# Fitting a minibinder to a HotDog domain

How can a small protein grip a surface that mixes charged side chains, aromatic rings and exposed backbone? Covering nonpolar atoms tends to pay, but polar groups stripped of water need new partners.

The target is a HotDog ACOT-type domain-containing protein from Thermodesulfobacteriota: MGNESVRESVEVSNSELVFPTHTNHYGTIFGGRVLELMDMTGAMAAMRFAGEDTVTASIEAVDFKKPVKVGDIMEVKARVIYTAHTSMVVKVDVYKVGKFSPGVEFTCRGYLVFVAVDADGKPIPVPALKVVTEEDKKYWKIGESVKNRCRERQASEEN

The starting minibinder has 65 residues: GSEEKEKVRDALVSGLELDDPEMQRLAKEYYASMSPEEKKRMKARVKQYSEVFPERKKGWDVVFQ

Predicted starting complex, target first:
């Protein structure tokens, strides 16, 4: 039996065609819609990793580098990169695929913090993330920094 | 208060800032107060990450010996 206290992260993907209802009058997707898809996809990655329900604690600022237009396909990819005691940091990457182009173009990256919760909404412990490669170590340290900033913001607002 | 408890939890989670005897004492107390499941998860975390991040092992050794 595998050790359920230490787990590998699994990448979760979500694809969505951009419809006019989610765009401004220039046909560019609303940033809020992009964030919604990032949050939904990130939540799926967190839930699959933890084996529990989760809630979003924080979304770090996202820079939208490329416009996404009506008719583009967005591909959103998410994976857990860091865990603390009850929380997980998820890296979420957004790509666009033009309807007539074979290319995939990176558009933005976000880091979201999720907390695993029980049926009453109480935080519960999560497994440790298995960290093996240099890339894993890099993102683990990035995720630790994200979690620390989230905690510092929450502590400041409580005062 | 709440800020002190979170600083202790952060130190335990990270393995850093555990060279202060008072923080060592508080971290041990915090760990002792955890549920059996919480303790199991923390021990597994420390075991793996002591190998991956050797610079943090000293701090964790102080608490978990």
């Amino acid at each position: 039996m595998g050790n359920e206290s230490v787990r590998e992260s699994v990448e979760v993907s979500n694809s969505e065609l951009v419809f006019p209802t989610h765009t401004n009058h220039y046909g560019t997707i609303f940033g809020g819609r992009v964030l919604e898809l990032m949050d939904m996809t990130g939540a799926m990655a967190a839930m699959r990793f933890a084996g529990e329900d989760t809630v979003t604690a924080s979304i770090e600022a996202v820079d939208f580098k490329k416009p996404v237009k009506v008719g583009d396909i967005m591909e959103v990819k998410a994976r857990v990169i860091y865990t603390a005691h009850t929380s997980m940091v998820v890296k979420v990457d957004v790509y666009k695929v033009g309807k007539f182009s074979p290319g995939v173009e990176f558009t933005c990256r976000g880091y979201l913090v999720f907390v695993a919760v029980d049926a009453d909404g109480k935080p519960i412990p999560v497994p440790a993330l298995k960290v093996v490669t240099e890339e894993d170590k890099k993102y683990w340290k990035i995720g630790e920094s994200v979690k620390n900033r989230c905690r510092e913001r929450q502590a400041s607002e409580e005062n | 208060g709440s800020e002190e408890k979170e600083k202790v939890r952060d130190a335990l989670v990270s393995g850093l800032e555990l060279d202060d005897p008072e923080m060592q004492r508080l971290a041990k107390e915090y760990y002792a107060s955890m549920s059996p499941e919480e303790k199991k998860r923390m021990k597994a975390r420390v075991k793996q990450y002591s190998e991956v991040f050797p610079e943090r092992k000293k701090g964790w050794d102080v608490v978990f010996q």

All structures and binding outcomes here are computed, not measured. Each design makes one or more swaps in the current lead, the best binder so far, and only swaps that improve on it carry forward.

## Val13Ser

Q: What is Val13Ser likely to do to binding?

A: Likely very little. The binder loses valine's contact with target Ala84, along with Glu6's salt bridge to target Arg151, so neither seems essential here.

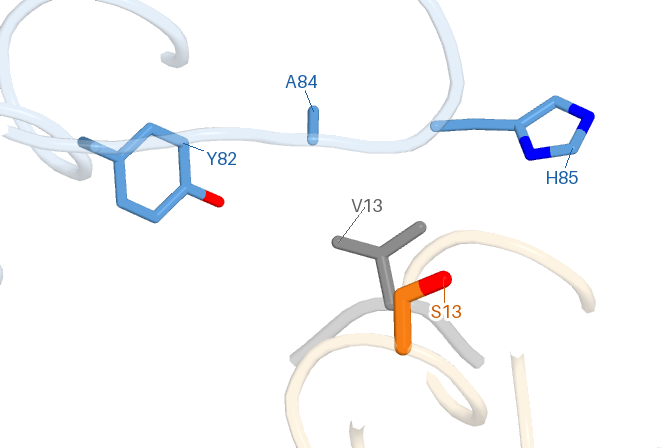
Val13Ser, with the old side chain gray, the new one orange, and target Tyr82, Ala84 and His85 blue. Each close-up shows one of several predicted models, with close polar atoms joined by dashes; the text counts only contacts that most of the models share.

## Val52Glu

Q: In what direction, if any, would Val52Glu move binding?

A: Sharply downward, by prediction. Valine rests against target Val131 and Lys137, while the variant has no reliable placement. Burying a carboxylate beside Val131 probably costs more than the lysine repays.

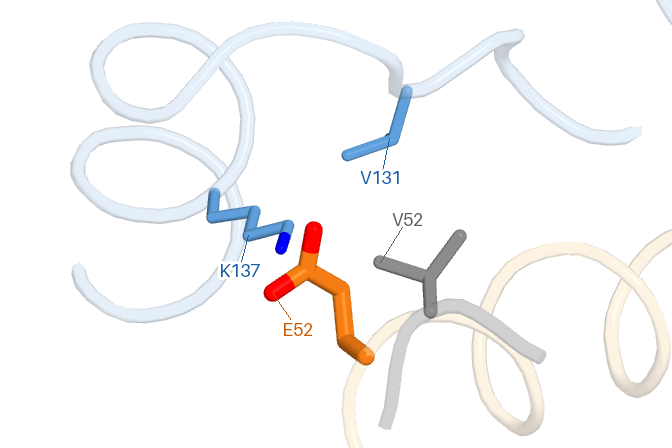
Val52Glu, overlaid on the earlier pose, with target Val131 and Lys137.

## Lys40Ser

Q: Is Lys40Ser a gain or a loss for binding?

A: A predicted loss. Lysine only grazes target Ser5, yet the variant's docking becomes uncertain. The contacts do not explain why.

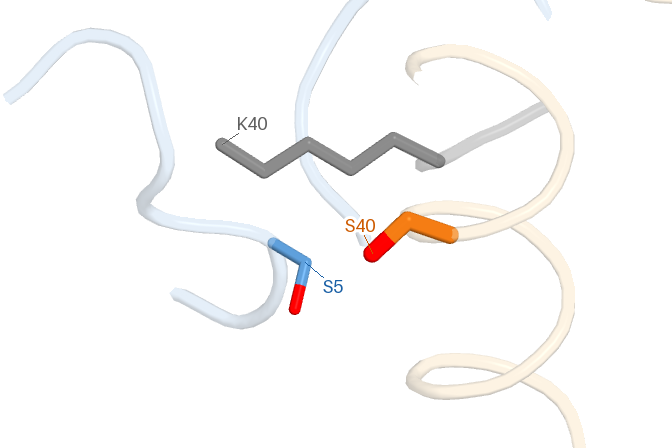
Lys40Ser with target Ser5.

## Phe53Met

Q: Does Phe53Met give better predicted affinity than the current lead has?

A: No, the prediction is much poorer. This loop phenylalanine lies against target Lys137, Trp140 and Lys141, and methionine yields no dependable complex. A flexible chain may be unable to replace the flat ring.

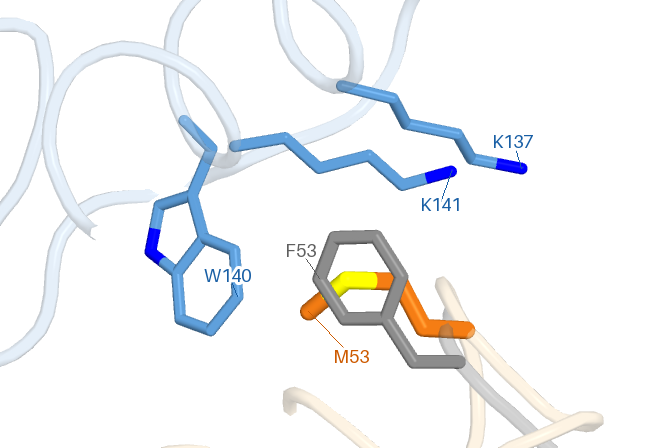
Phe53Met with target Lys137, Trp140 and Lys141.

## Glu6Ser

Q: How does Glu6Ser bind compared with the current lead?

A: About equally, as modelled. Glutamate's salt bridge to target Arg151 dwindles to a glancing touch, again suggesting that this pairing is dispensable.

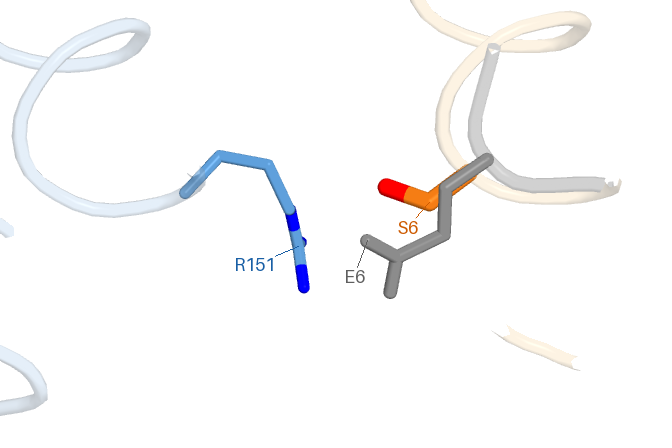
Glu6Ser with target Arg151.

## Arg45Gln

Q: Which is expected to bind more strongly, Arg45Gln or the current lead?

A: The lead, by prediction. Arginine hydrogen-bonds to the target backbone at Thr83 and touches Ala128. Glutamine leaves the docking unresolved, perhaps because it lacks arginine's reach and charge.

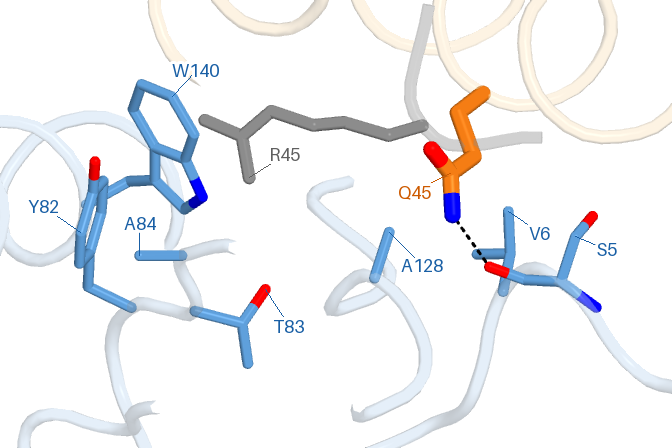
Arg45Gln with target residues including Thr83, Ala84 and Ala128.

## Asp10Asn

Q: What is Asp10Asn likely to do to binding?

A: Likely diminish it greatly. Aspartate forms a salt bridge with target Arg151, and the variant cannot be placed with confidence. Asparagine is similar in size but neutral, which points to the charge.

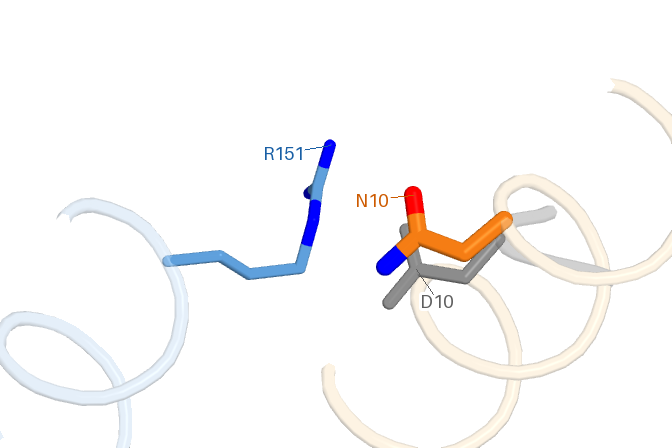
Asp10Asn, overlaid on the earlier pose, with target Arg151.

## Gln48Tyr

Q: Which way, if any, would Gln48Tyr move binding?

A: Upward, by prediction, making this the current lead. Glutamine hydrogen-bonds to the target backbone at Leu129 and Val131. Tyrosine keeps the Val131 bond and the contact with target Lys130, and also reaches target Val6. Its broader surface may explain the gain, though contacts change elsewhere too.

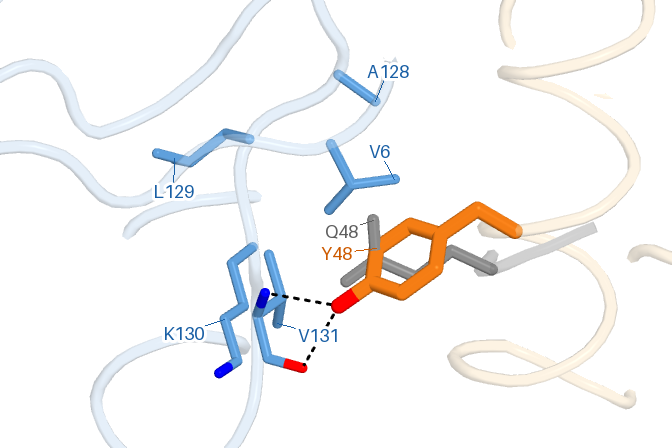
Gln48Tyr with target residues including Val6, Lys130 and Val131.

## Phe53Leu

Q: Would you call Phe53Leu a gain or a loss?

A: A large predicted loss. Without the ring against target Lys137, Trp140 and Lys141, no trustworthy complex emerges. Leucine and methionine both fall short, so hydrophobicity alone seems insufficient.

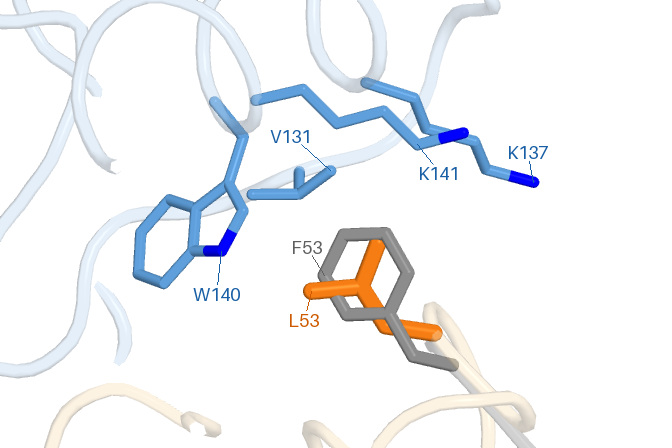
Phe53Leu with target Val131, Lys137, Trp140 and Lys141.

## Val13Ile

Q: Does Val13Ile improve on the current lead's predicted affinity?

A: No, computed affinity is about equal. Isoleucine touches target His85 as well as Ala84, but the extra bulk apparently brings no net benefit.

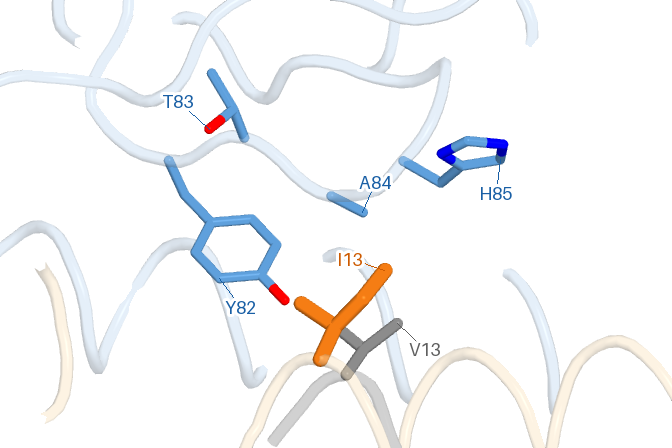
Val13Ile with target Tyr82, Thr83, Ala84 and His85.

## Glu38Val

Q: How does Glu38Val compare with the current lead?

A: It is predicted to bind much the same. Valine keeps the contact with target Pro125 and loses His85, suggesting the acid contributes little.

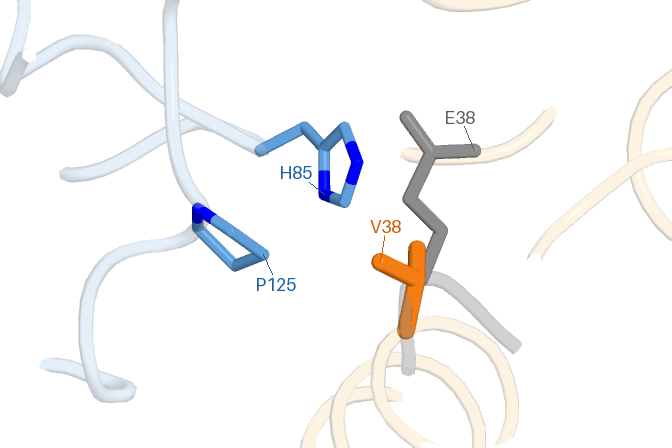
Glu38Val with target His85 and Pro125.

## Tyr49Met

Q: Which ranks higher for binding, Tyr49Met or the current lead?

A: The lead, by a wide predicted margin. Tyrosine sits against target Ala128 and Trp140, hydrogen-bonding to that tryptophan and the target's Leu129 backbone. Methionine gives no convincing placement, plausibly because it offers neither ring nor hydroxyl.

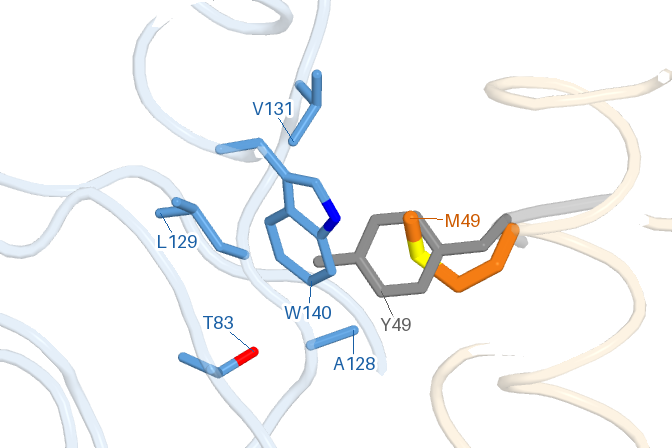
Tyr49Met with target residues including Ala128, Leu129 and Trp140.

## Ser14Thr

Q: What is Ser14Thr likely to do to binding?

A: Likely enhance it, and the swap carries forward. Serine just brushes target Glu144, whereas threonine nestles against target Tyr82 and Ala84. The added methyl may improve the fit, but the whole binder also shifts, and its Glu6 now hydrogen-bonds to target His85 and Thr86.

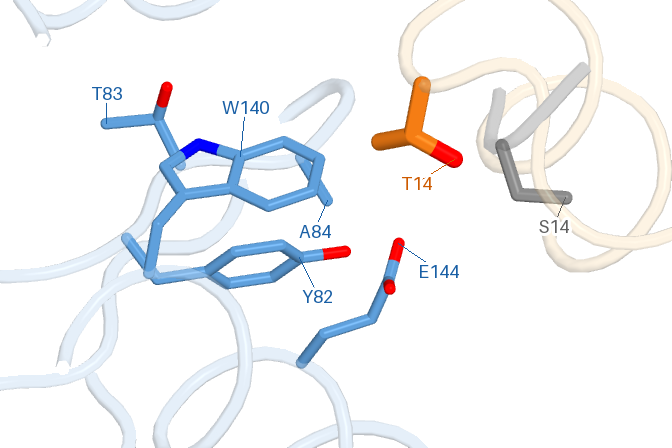
Ser14Thr with target residues including Tyr82, Ala84 and Glu144.

## Glu6Asp + Thr14Ser + Leu16Glu + Ser50Ala

Q: In what direction, if any, would these swaps together move binding?

A: Far downward, as modelled. Binder position 6 loses its hydrogen bonds to target His85 and Thr86, and position 14 trades target Tyr82 and Ala84 for a hydrogen bond to target Glu144. Binder Glu16 only skims that like-charged residue, which leucine leaned on. Position 50 has no lasting contact either way. No single swap can be blamed.

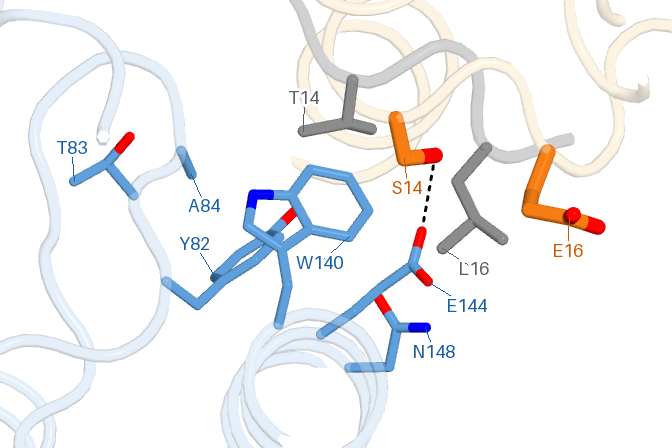
Thr14Ser + Leu16Glu with target residues including Tyr82, Ala84 and Glu144.

## Val13Ser beside Thr14

Q: Is Val13Ser a gain or a loss in the current lead?

A: A predicted gain, and it is kept. Valine touches target Ala84 and His85, while serine hydrogen-bonds to His85. Binder Glu6 also switches to a salt bridge with target Lys147. The same swap was neutral earlier, so the shifted pose may have brought a partner within the hydroxyl's reach.

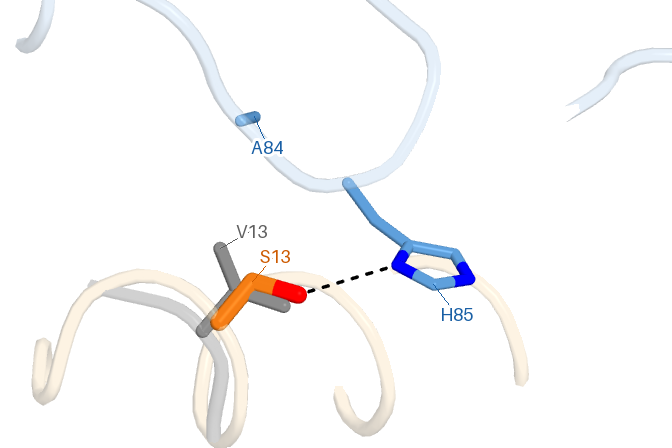
Val13Ser with target Ala84 and His85.

## Lys43Glu

Q: Does Lys43Glu give better predicted affinity than the current lead has?

A: No, the prediction is about level. Neither side chain stays in touch with the target, probably why the charge reversal is tolerated.

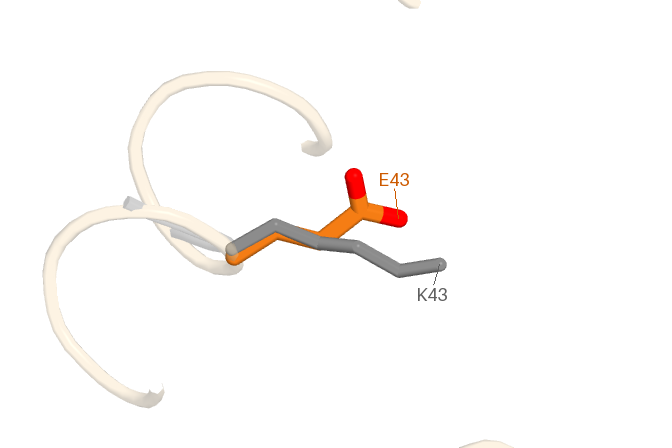
Lys43Glu, with no target residue near enough to draw.

## Tyr30His + Arg45Glu + Val52Ala + Glu55Asp

Q: How does this design bind compared with the current lead?

A: Far more weakly, by prediction, and its placement is uncertain. In the lead, Tyr30 hydrogen-bonds to target His85, Arg45 to target Thr83, and Val52 touches target Val131; Glu55 has no steady partner. Replacing arginine's hydrogen-bond donors with an acid is a plausible cause, but that swap is not isolated.

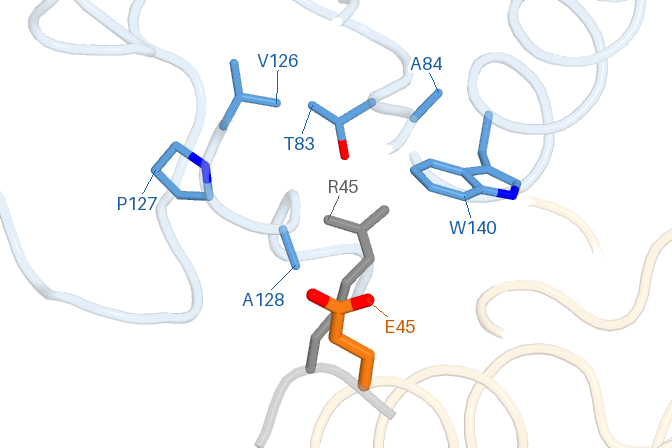
Arg45Glu with target residues including Thr83, Ala84 and Ala128.

## Arg9Gln + Leu16Gly + Glu17Gly + Val62Ala

Q: Which is expected to bind more strongly, this design or the current lead?

A: This design is predicted to be stronger and takes the lead. Binder Gln9 keeps arginine's contact with target His85, Gly16 nearly loses touch with target Glu144, and positions 17 and 62 remain off the interface. Elsewhere, binder Thr14 gains contact with target Tyr82, Arg45 bonds to the target's Val126 backbone, and binder Tyr30 loses its His85 bond. The glycines may let the loop relax, but no swap can be credited alone.

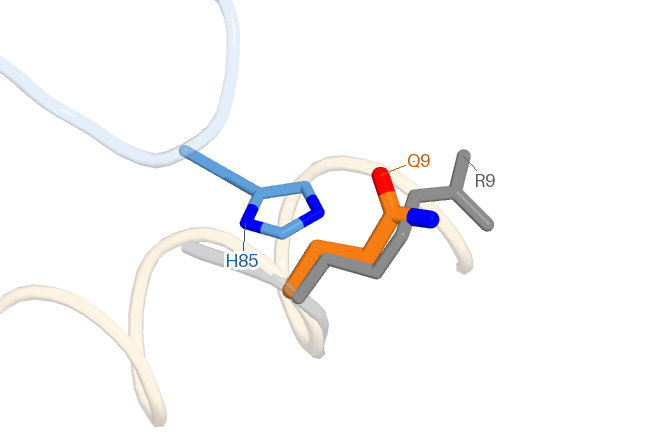
Arg9Gln with target His85.

## What this target wants

The overall best design carries Arg9Gln + Val13Ser + Ser14Thr + Leu16Gly + Glu17Gly + Gln48Tyr + Val62Ala and is predicted to bind far better than the start.

Its sequence is: GSEEKEKVQDALSTGGGLDDPEMQRLAKEYYASMSPEEKKRMKARVKYYSEVFPERKKGWDAVFQ

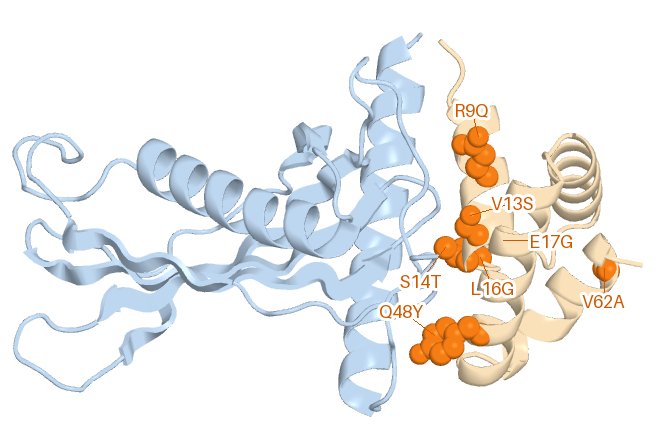
The final complex, with the target pale blue, the binder pale orange and side chains that differ from the start as orange spheres.

The confidently modelled interface has two main parts. Along the binder's third helix and the following loop, the predictions favor Tyr49 and Phe53 as aromatic partners for target Trp140, a nonpolar Val52 against target Val131, and Tyr48 spanning target Val6 and Lys130. They also favor a long hydrogen-bond donor, Arg45, aimed at the target's backbone.

On the first helix, they favor a negative Asp10 facing target Arg151, a compact Thr14 against target Tyr82 and Ala84, and, in that pose, a Ser13 hydroxyl for target His85. Binder positions 38 and 43 appear tolerant, as does 6 in the starting pose.

The predictions argue against replacing the rings at 49 or 53 with aliphatic chains, placing an acid at 52, neutralizing 10, or shortening 45 to glutamine. They also favor keeping Lys40, despite its slight contact.